# Minibinder replacements against ferredoxin CarAc

The target is the ferredoxin CarAc from Planctomycetaceae, and the binder is a helical miniprotein of 92 residues.

Target sequence: MPRARLCAVDDVRPGTAGEFPVGDRLVALFRLAEPWEGREWFALDGLCPHAGGPLGAGALTGCVVTCPWHGWQFDVTDGTHTLTPQIRHQSFSVWVEEGDVWADLPDPD

Starting binder: DDDDDDFSPEERALLRLFRRAGFRRARRQVRRLIRALRRRLPRRIYRAYLRAMYRFRRRNRDPREIRDLVFRWFAYIFAKYGLRALFLRLLR

A model of the two together, with the target as the first chain:
Amino acid sequence: MPRARLCAVDDVRPGTAGEFPVGDRLVALFRLAEPWEGREWFALDGLCPHAGGPLGAGALTGCVVTCPWHGWQFDVTDGTHTLTPQIRHQSFSVWVEEGDVWADLPDPD
Amino acid sequence: DDDDDDFSPEERALLRLFRRAGFRRARRQVRRLIRALRRRLPRRIYRAYLRAMYRFRRRNRDPREIRDLVFRWFAYIFAKYGLRALFLRLLR
């Protein structure tokens, strides 16, 4: 199934991240404290591309997540590394339906 | 290889990597950690962690780095699911 339910809306507080093991991968889900261009929810692949750390356990400040292992930072709206924008982490479409957060998860490679 | 019949292809690939690298103690510990998680997590959740670790390994990292990554992720997973004491016991 290409789409997957990640959680209930209330499972992630505004301004925080969560980790969701689903669809044969880890998904890092981010709920912005202040929506960016009308959007509150964003998702990236759950493994930091630097050393494989748990990005969904990272601290979220505005639209920027900080990986807890080595401090790499990504803009959650597009997956780009804040200092080196050529590094773009995989992002997923997310949306809310009837109180649940859903994502499109392509089959893992 | 004598105990590979109950492991998935991804688990066997990881265990073979440790065997080829001479990481005998690490291989034994990882086998115990795998079995402990398989008994305690829903299969879909465990499989997601396993597949994520396996995909990251495919970036041709040094076997020592793969070993350290695997143990760091197991420590994280066990802590996340309230199994930190079990993790430490299984490392002996």

The target's site combines strand residues, including E19, P21 and L26, with loops carrying D24, L47 to P54, W69 and D109. Binder helices 4 and 5 lie against it. All structures here are computed, and every gain, loss or tie is an estimate rather than a measurement.

Replacements always refer to the binder. Each mutant is made from, and compared with, the best design so far, called the working design.

## 1. Y76H

Y76, in helix 5, hydrogen-bonds to target E19 and packs against target E19, P54 and A57. Taken alone, Y76H is predicted to bind more tightly than the starting binder.

Histidine keeps the hydrogen bond and the P54 contact but no longer reaches A57. A smaller polar ring may fit better beside the carboxylate, and binder R55 also loses an unfavorable approach to target R25. Y76H is carried forward.

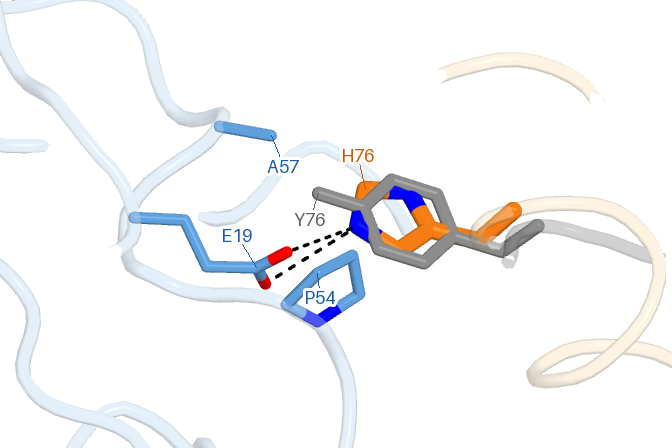
Y76H near target E19, P54 and A57, with the old side chain gray, the new one orange and target residues blue. Dashes in these pictures mark polar contacts in a single prediction; the text counts only contacts that most of the models share.

## 2. Y49F+R55L+H76F

Y49 in helix 4 and H76 both hydrogen-bond to target E19, while R55 bonds to the backbone of target D24. Against the working design, predicted binding favors the working design by a wide margin.

The mutant has no reliable pose. All three replacements remove hydrogen-bonding groups, which plausibly leaves polar target atoms without partners, but their effects cannot be separated.

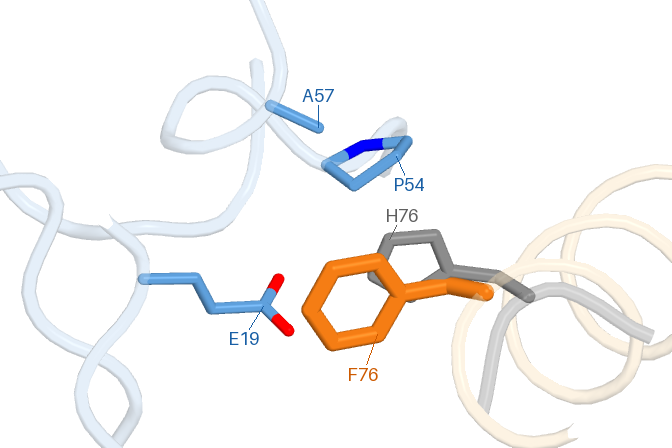
H76F laid onto the earlier design's pose, near target E19, P54 and A57.

## 3. A48N

A48, in helix 4, rests against target P21. The resulting binder is predicted to be looser than the working design.

Asparagine adds hydrogen bonds to the backbone of target P21 and D24, so the contacts alone do not explain the loss. Those bonds may not repay the cost of pulling an amide out of water into a close fit.

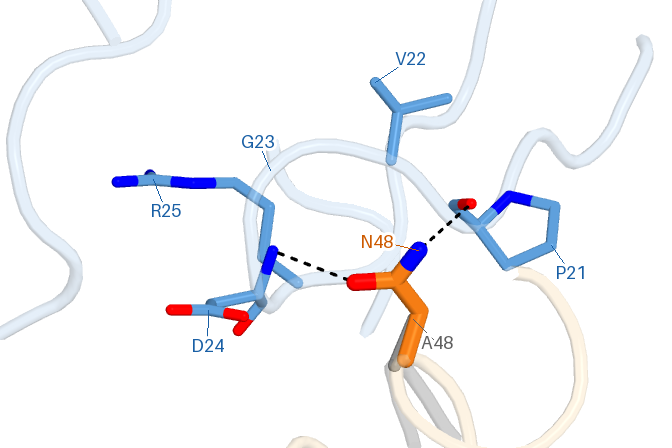
A48N beside target residues P21 through R25.

## 4. R51A+L69G+W73F

R51, in helix 4, forms a salt bridge with target D24. In helix 5, L69 touches target G52 and W69, while W73 covers target L26, L47, G52 to P54 and W69 and bonds to the G52 backbone. The prediction flags a possible affinity gain.

The salt bridge and that hydrogen bond disappear, and binder G69 makes little contact, but F73 still covers target L26, L47, P54 and W69. Binder R57 gains a bond to the backbone of target A51. Smaller side chains may let the helices settle better, though no single replacement can be credited. All three join the working design.

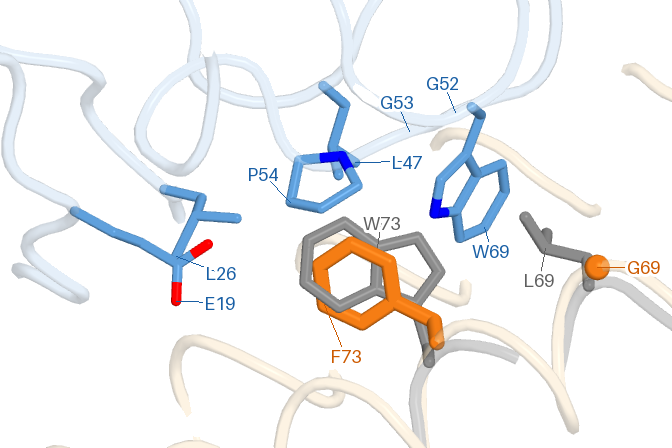
W73F and L69G near target L26, L47, G52, P54 and W69.

## 5. I45V

I45, in helix 4, packs against target P21. The replacement is predicted to be about neutral for affinity.

Valine keeps the contact, suggesting that either branched hydrophobic side chain suits the proline ring. The working design retains I45.

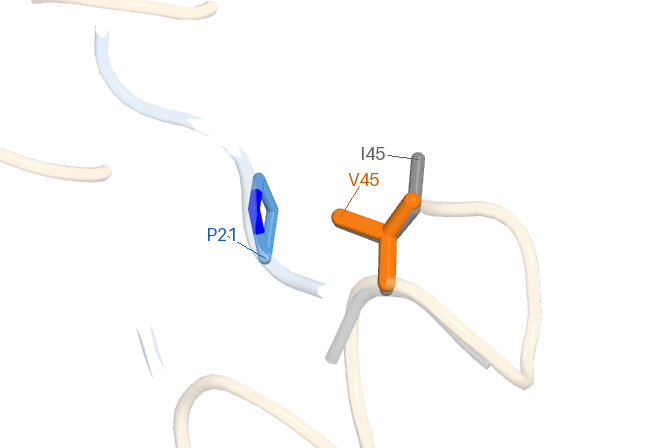
I45V next to target P21.

## 6. L33I+G69Y+R72E

L33, in helix 3, has no lasting target contact. Binder G69 grazes target W69, and R72 in helix 5 packs against it. With these replacements, predicted binding is weaker.

I33 remains uninvolved and E72 still touches target W69. Binder Y69 packs on that tryptophan and bonds to the target G52 backbone, but F73 loses target P54 and W69, and R57 loses its backbone bond. The added bulk may displace more useful contacts, although the charge reversal could also matter.

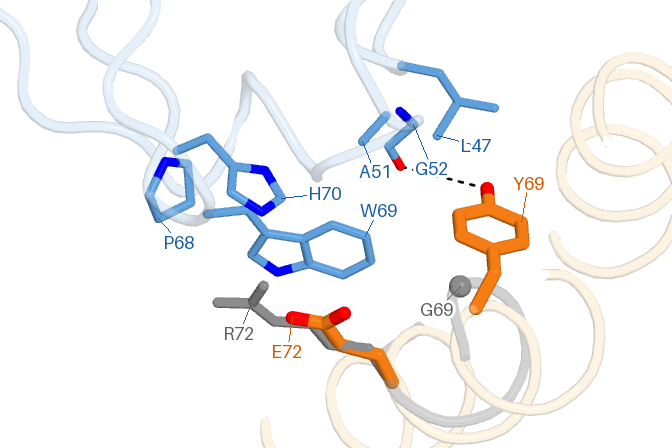
G69Y and R72E near target G52, P68, W69 and H70.

## 7. M53L

M53, in helix 4, only brushes target L47. On its own, M53L is expected to bind about as tightly as the working design.

Leucine makes the same marginal contact, so the target probably has little means of telling them apart. M53 stays.

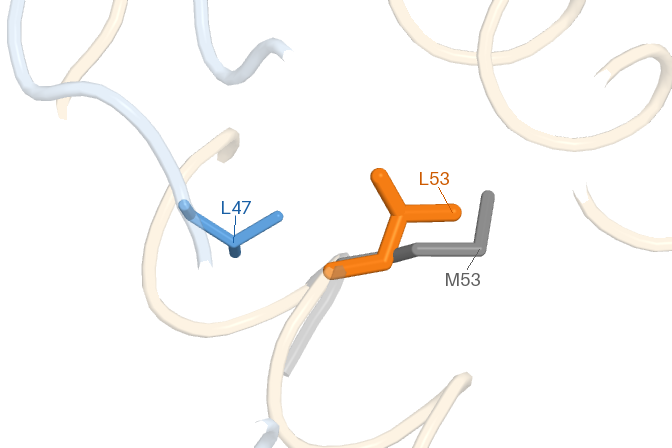
M53L near target L47.

## 8. A48G+R58Y+R72N

A48 packs against target P21 and V22, R58 in helix 4 forms a salt bridge with target D109, and R72 lies on target W69. In predicted binding, the working design holds a large advantage.

N72 keeps its contact, but G48 only skims the target and Y58 has no steady partner. Binder R57 also loses its backbone bond. Lost packing, the missing salt bridge and glycine's poor helix propensity could all contribute.

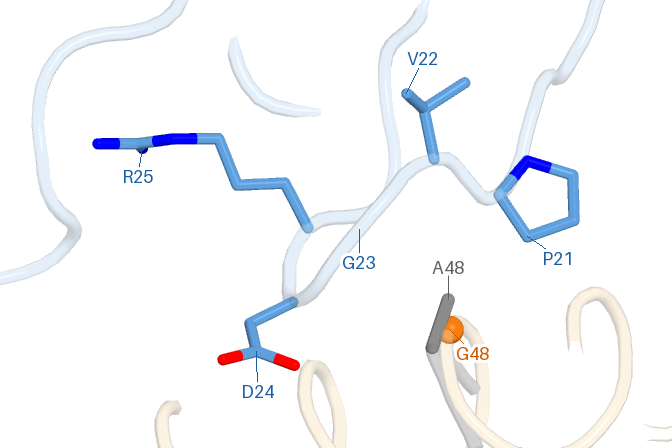
A48G beside target residues P21 through R25.

## 9. A51Y+R72V+F73Y

Binder A51 touches target D24, R72 touches target W69, and F73 covers target L26, L47, P54 and W69. This combination gives a much looser binder in the prediction.

Each new residue keeps its predecessor's partners, so those contacts do not explain the drop. Nearby, binder F56 loses target L47 and P49, although other contacts form. A hydroxyl at position 73 may be poorly suited to this nonpolar patch, but that effect is not isolated.

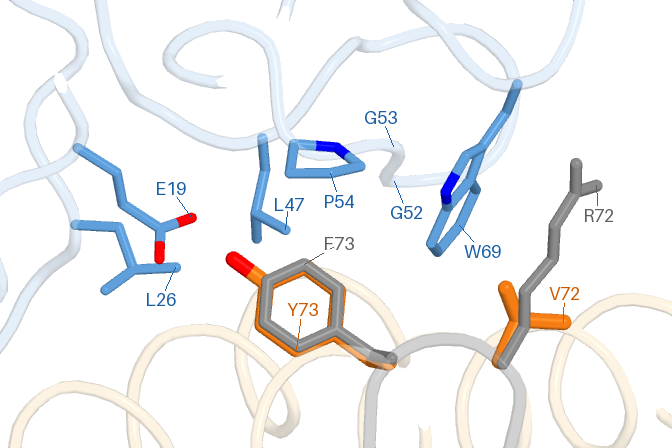
F73Y and R72V near target L26, L47, P54 and W69.

## 10. Y49T

Y49 hydrogen-bonds to target E19 and packs against target E19, P21 and L26. The model flags a large affinity loss.

Threonine makes no lasting contact, the pose shifts, and binder F73 loses target P54 and W69. Despite its hydroxyl, threonine is probably too short to reach the carboxylate or cover the strands. This single replacement points to Y49 as an anchor.

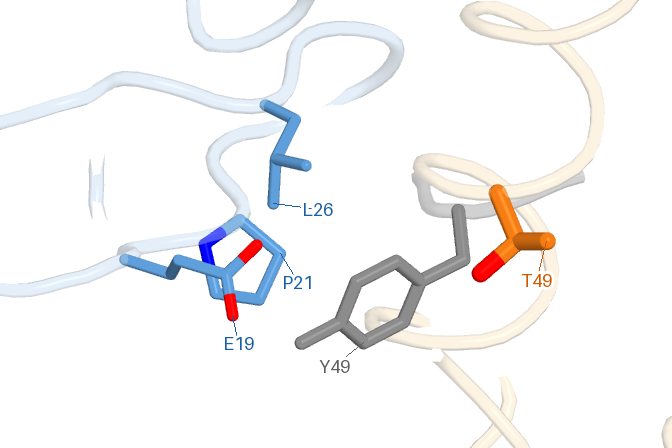
Y49T near target E19, P21 and L26.

## 11. R84Y

R84, in helix 6, has no steady contact with the target. The replacement leaves predicted affinity about the same.

Tyrosine finds no partner either, as expected for a position away from the interface. R84 stays.

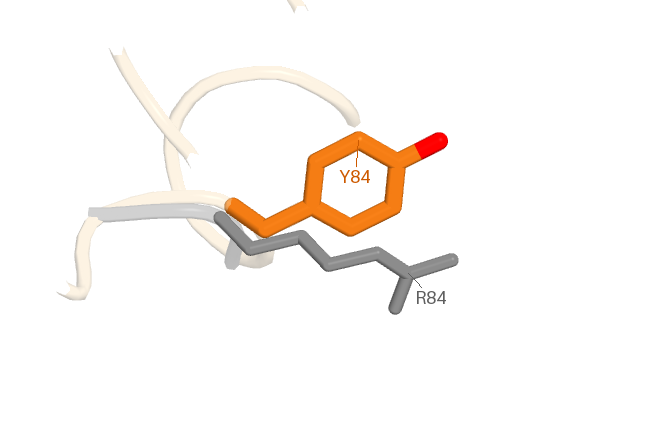
R84Y, with no target residue close enough to draw.

## 12. R72M

R72 packs against target W69. If it becomes methionine, binding is expected to remain essentially unchanged.

Methionine preserves the contact, suggesting that a long flexible side chain can serve here without a positive charge. The working design keeps R72.

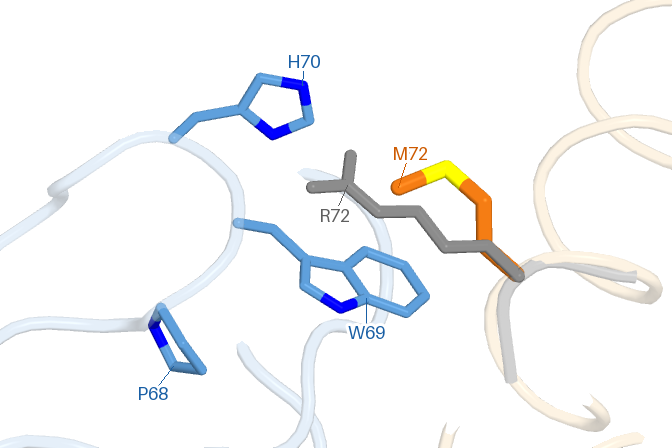
R72M near target P68, W69 and H70.

## 13. Y49I+R57L+R72A

Y49 contacts target E19, P21 and L26, R57 in helix 4 bonds to the target A51 backbone, and R72 touches target W69. Taken together, these replacements are predicted to bind far less tightly than the working design.

A72 keeps its contact, but I49 merely grazes target L26 and L57 has no steady partner. Given Y49T, losing the tyrosine may explain much of the drop, though the other replacements could add to it.

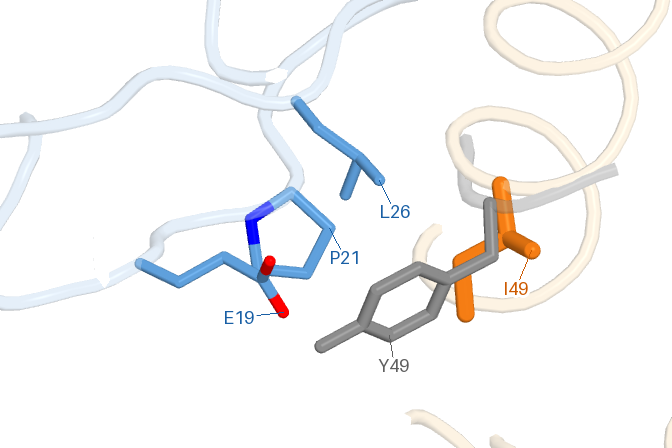
Y49I near target E19, P21 and L26.

## 14. A51I+F56W+F73D

Binder A51 touches target D24, F56 in helix 4 covers target L47, P49, A51 and G52, and F73 fills the adjoining hydrophobic patch. The predicted advantage lies heavily with the working design.

No dependable pose emerges. Aspartate would put a charge against nonpolar side chains, and tryptophan might crowd the target loop, but neither explanation is tested separately.

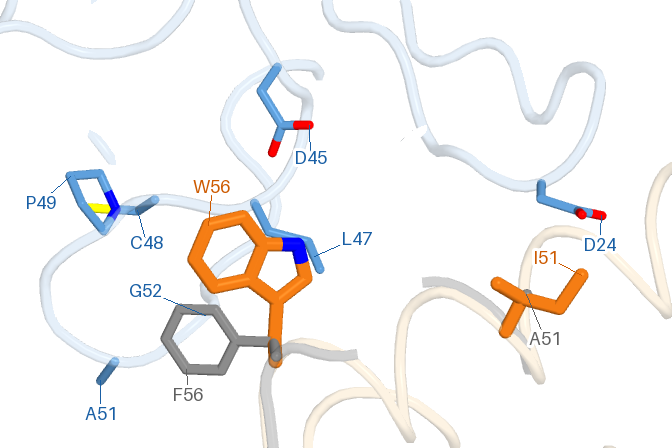
F56W and A51I laid onto the earlier design's pose, near target D24, L47, P49, A51 and G52.

## 15. M53Q

M53 makes only slight contact with target L47. The glutamine mutant is modelled as about as tight a binder as the working design.

Q53 brushes target L47 and G52. With leucine also tolerated, this position seems too peripheral for polarity to matter much. M53 stays.

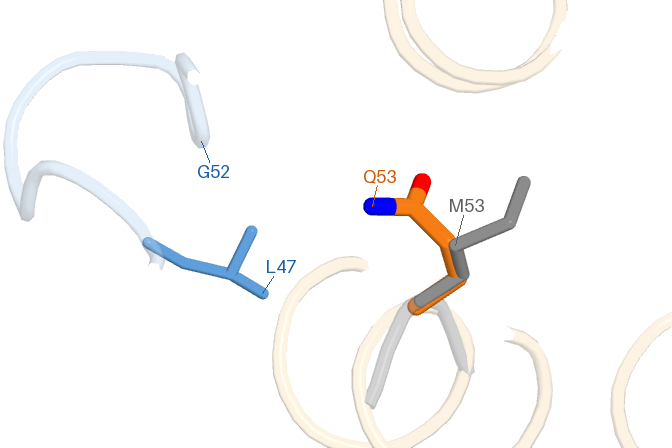
M53Q near target L47 and G52.

## 16. A51K+F73L+K80E

Binder A51 touches target D24, and F73 covers the hydrophobic patch. K80, in helix 5, forms both a salt bridge and a backbone hydrogen bond with target E19. The prediction signals a large loss of affinity.

The mutant cannot be placed with confidence. E80 would face a like charge and leucine would offer less surface than phenylalanine. Both are plausible causes, and a contribution from K51 cannot be excluded.

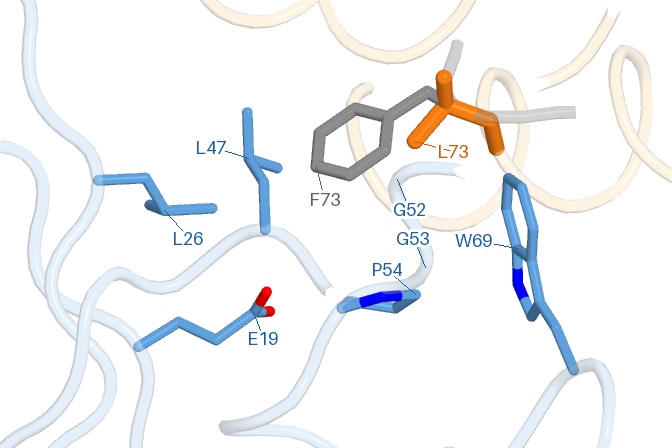
F73L near target L26, L47, P54 and W69.

## What the target favors

The best design carries R51A+L69G+W73F+Y76H. It has a confidently modelled interface and is predicted to bind far better than the starting binder.

Final binder: DDDDDDFSPEERALLRLFRRAGFRRARRQVRRLIRALRRRLPRRIYRAYLAAMYRFRRRNRDPREIRDGVFRFFAHIFAKYGLRALFLRLLR

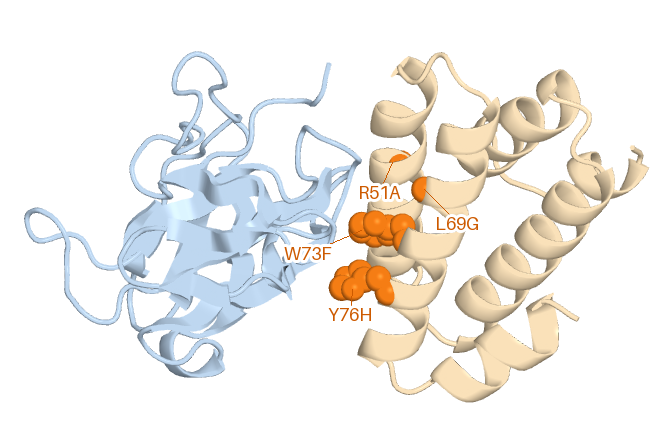
The whole final complex, with the target pale blue, the binder pale orange and side chains that differ from the start as orange spheres.

The predictions favor surrounding target E19 with hydrogen-bond donors and positive charge, supplied by binder Y49, H76 and K80. Y49 has the clearest support, probably because it combines a long polar reach with ring packing on target P21 and L26.

Binder F56 and F73 cover the nonpolar surface around target L47, while R55 and R57 bond to the target backbone and R58 pairs with target D109. These residues look worth keeping, although they are replaced only in combinations.

Alanine is favored at binder position 48. Small residues at 51 and 69 accompany the best result, without isolated proof of their value. Binder positions 45, 53, 72 and 84 tolerate the single replacements tried.

The predictions argue against shortening Y49 or putting asparagine at 48. More tentatively, they disfavor stripping polar partners from target E19, placing an acid beside it, or adding polar groups at binder position 73. Extra hydrogen bonds alone do not ensure better predicted binding.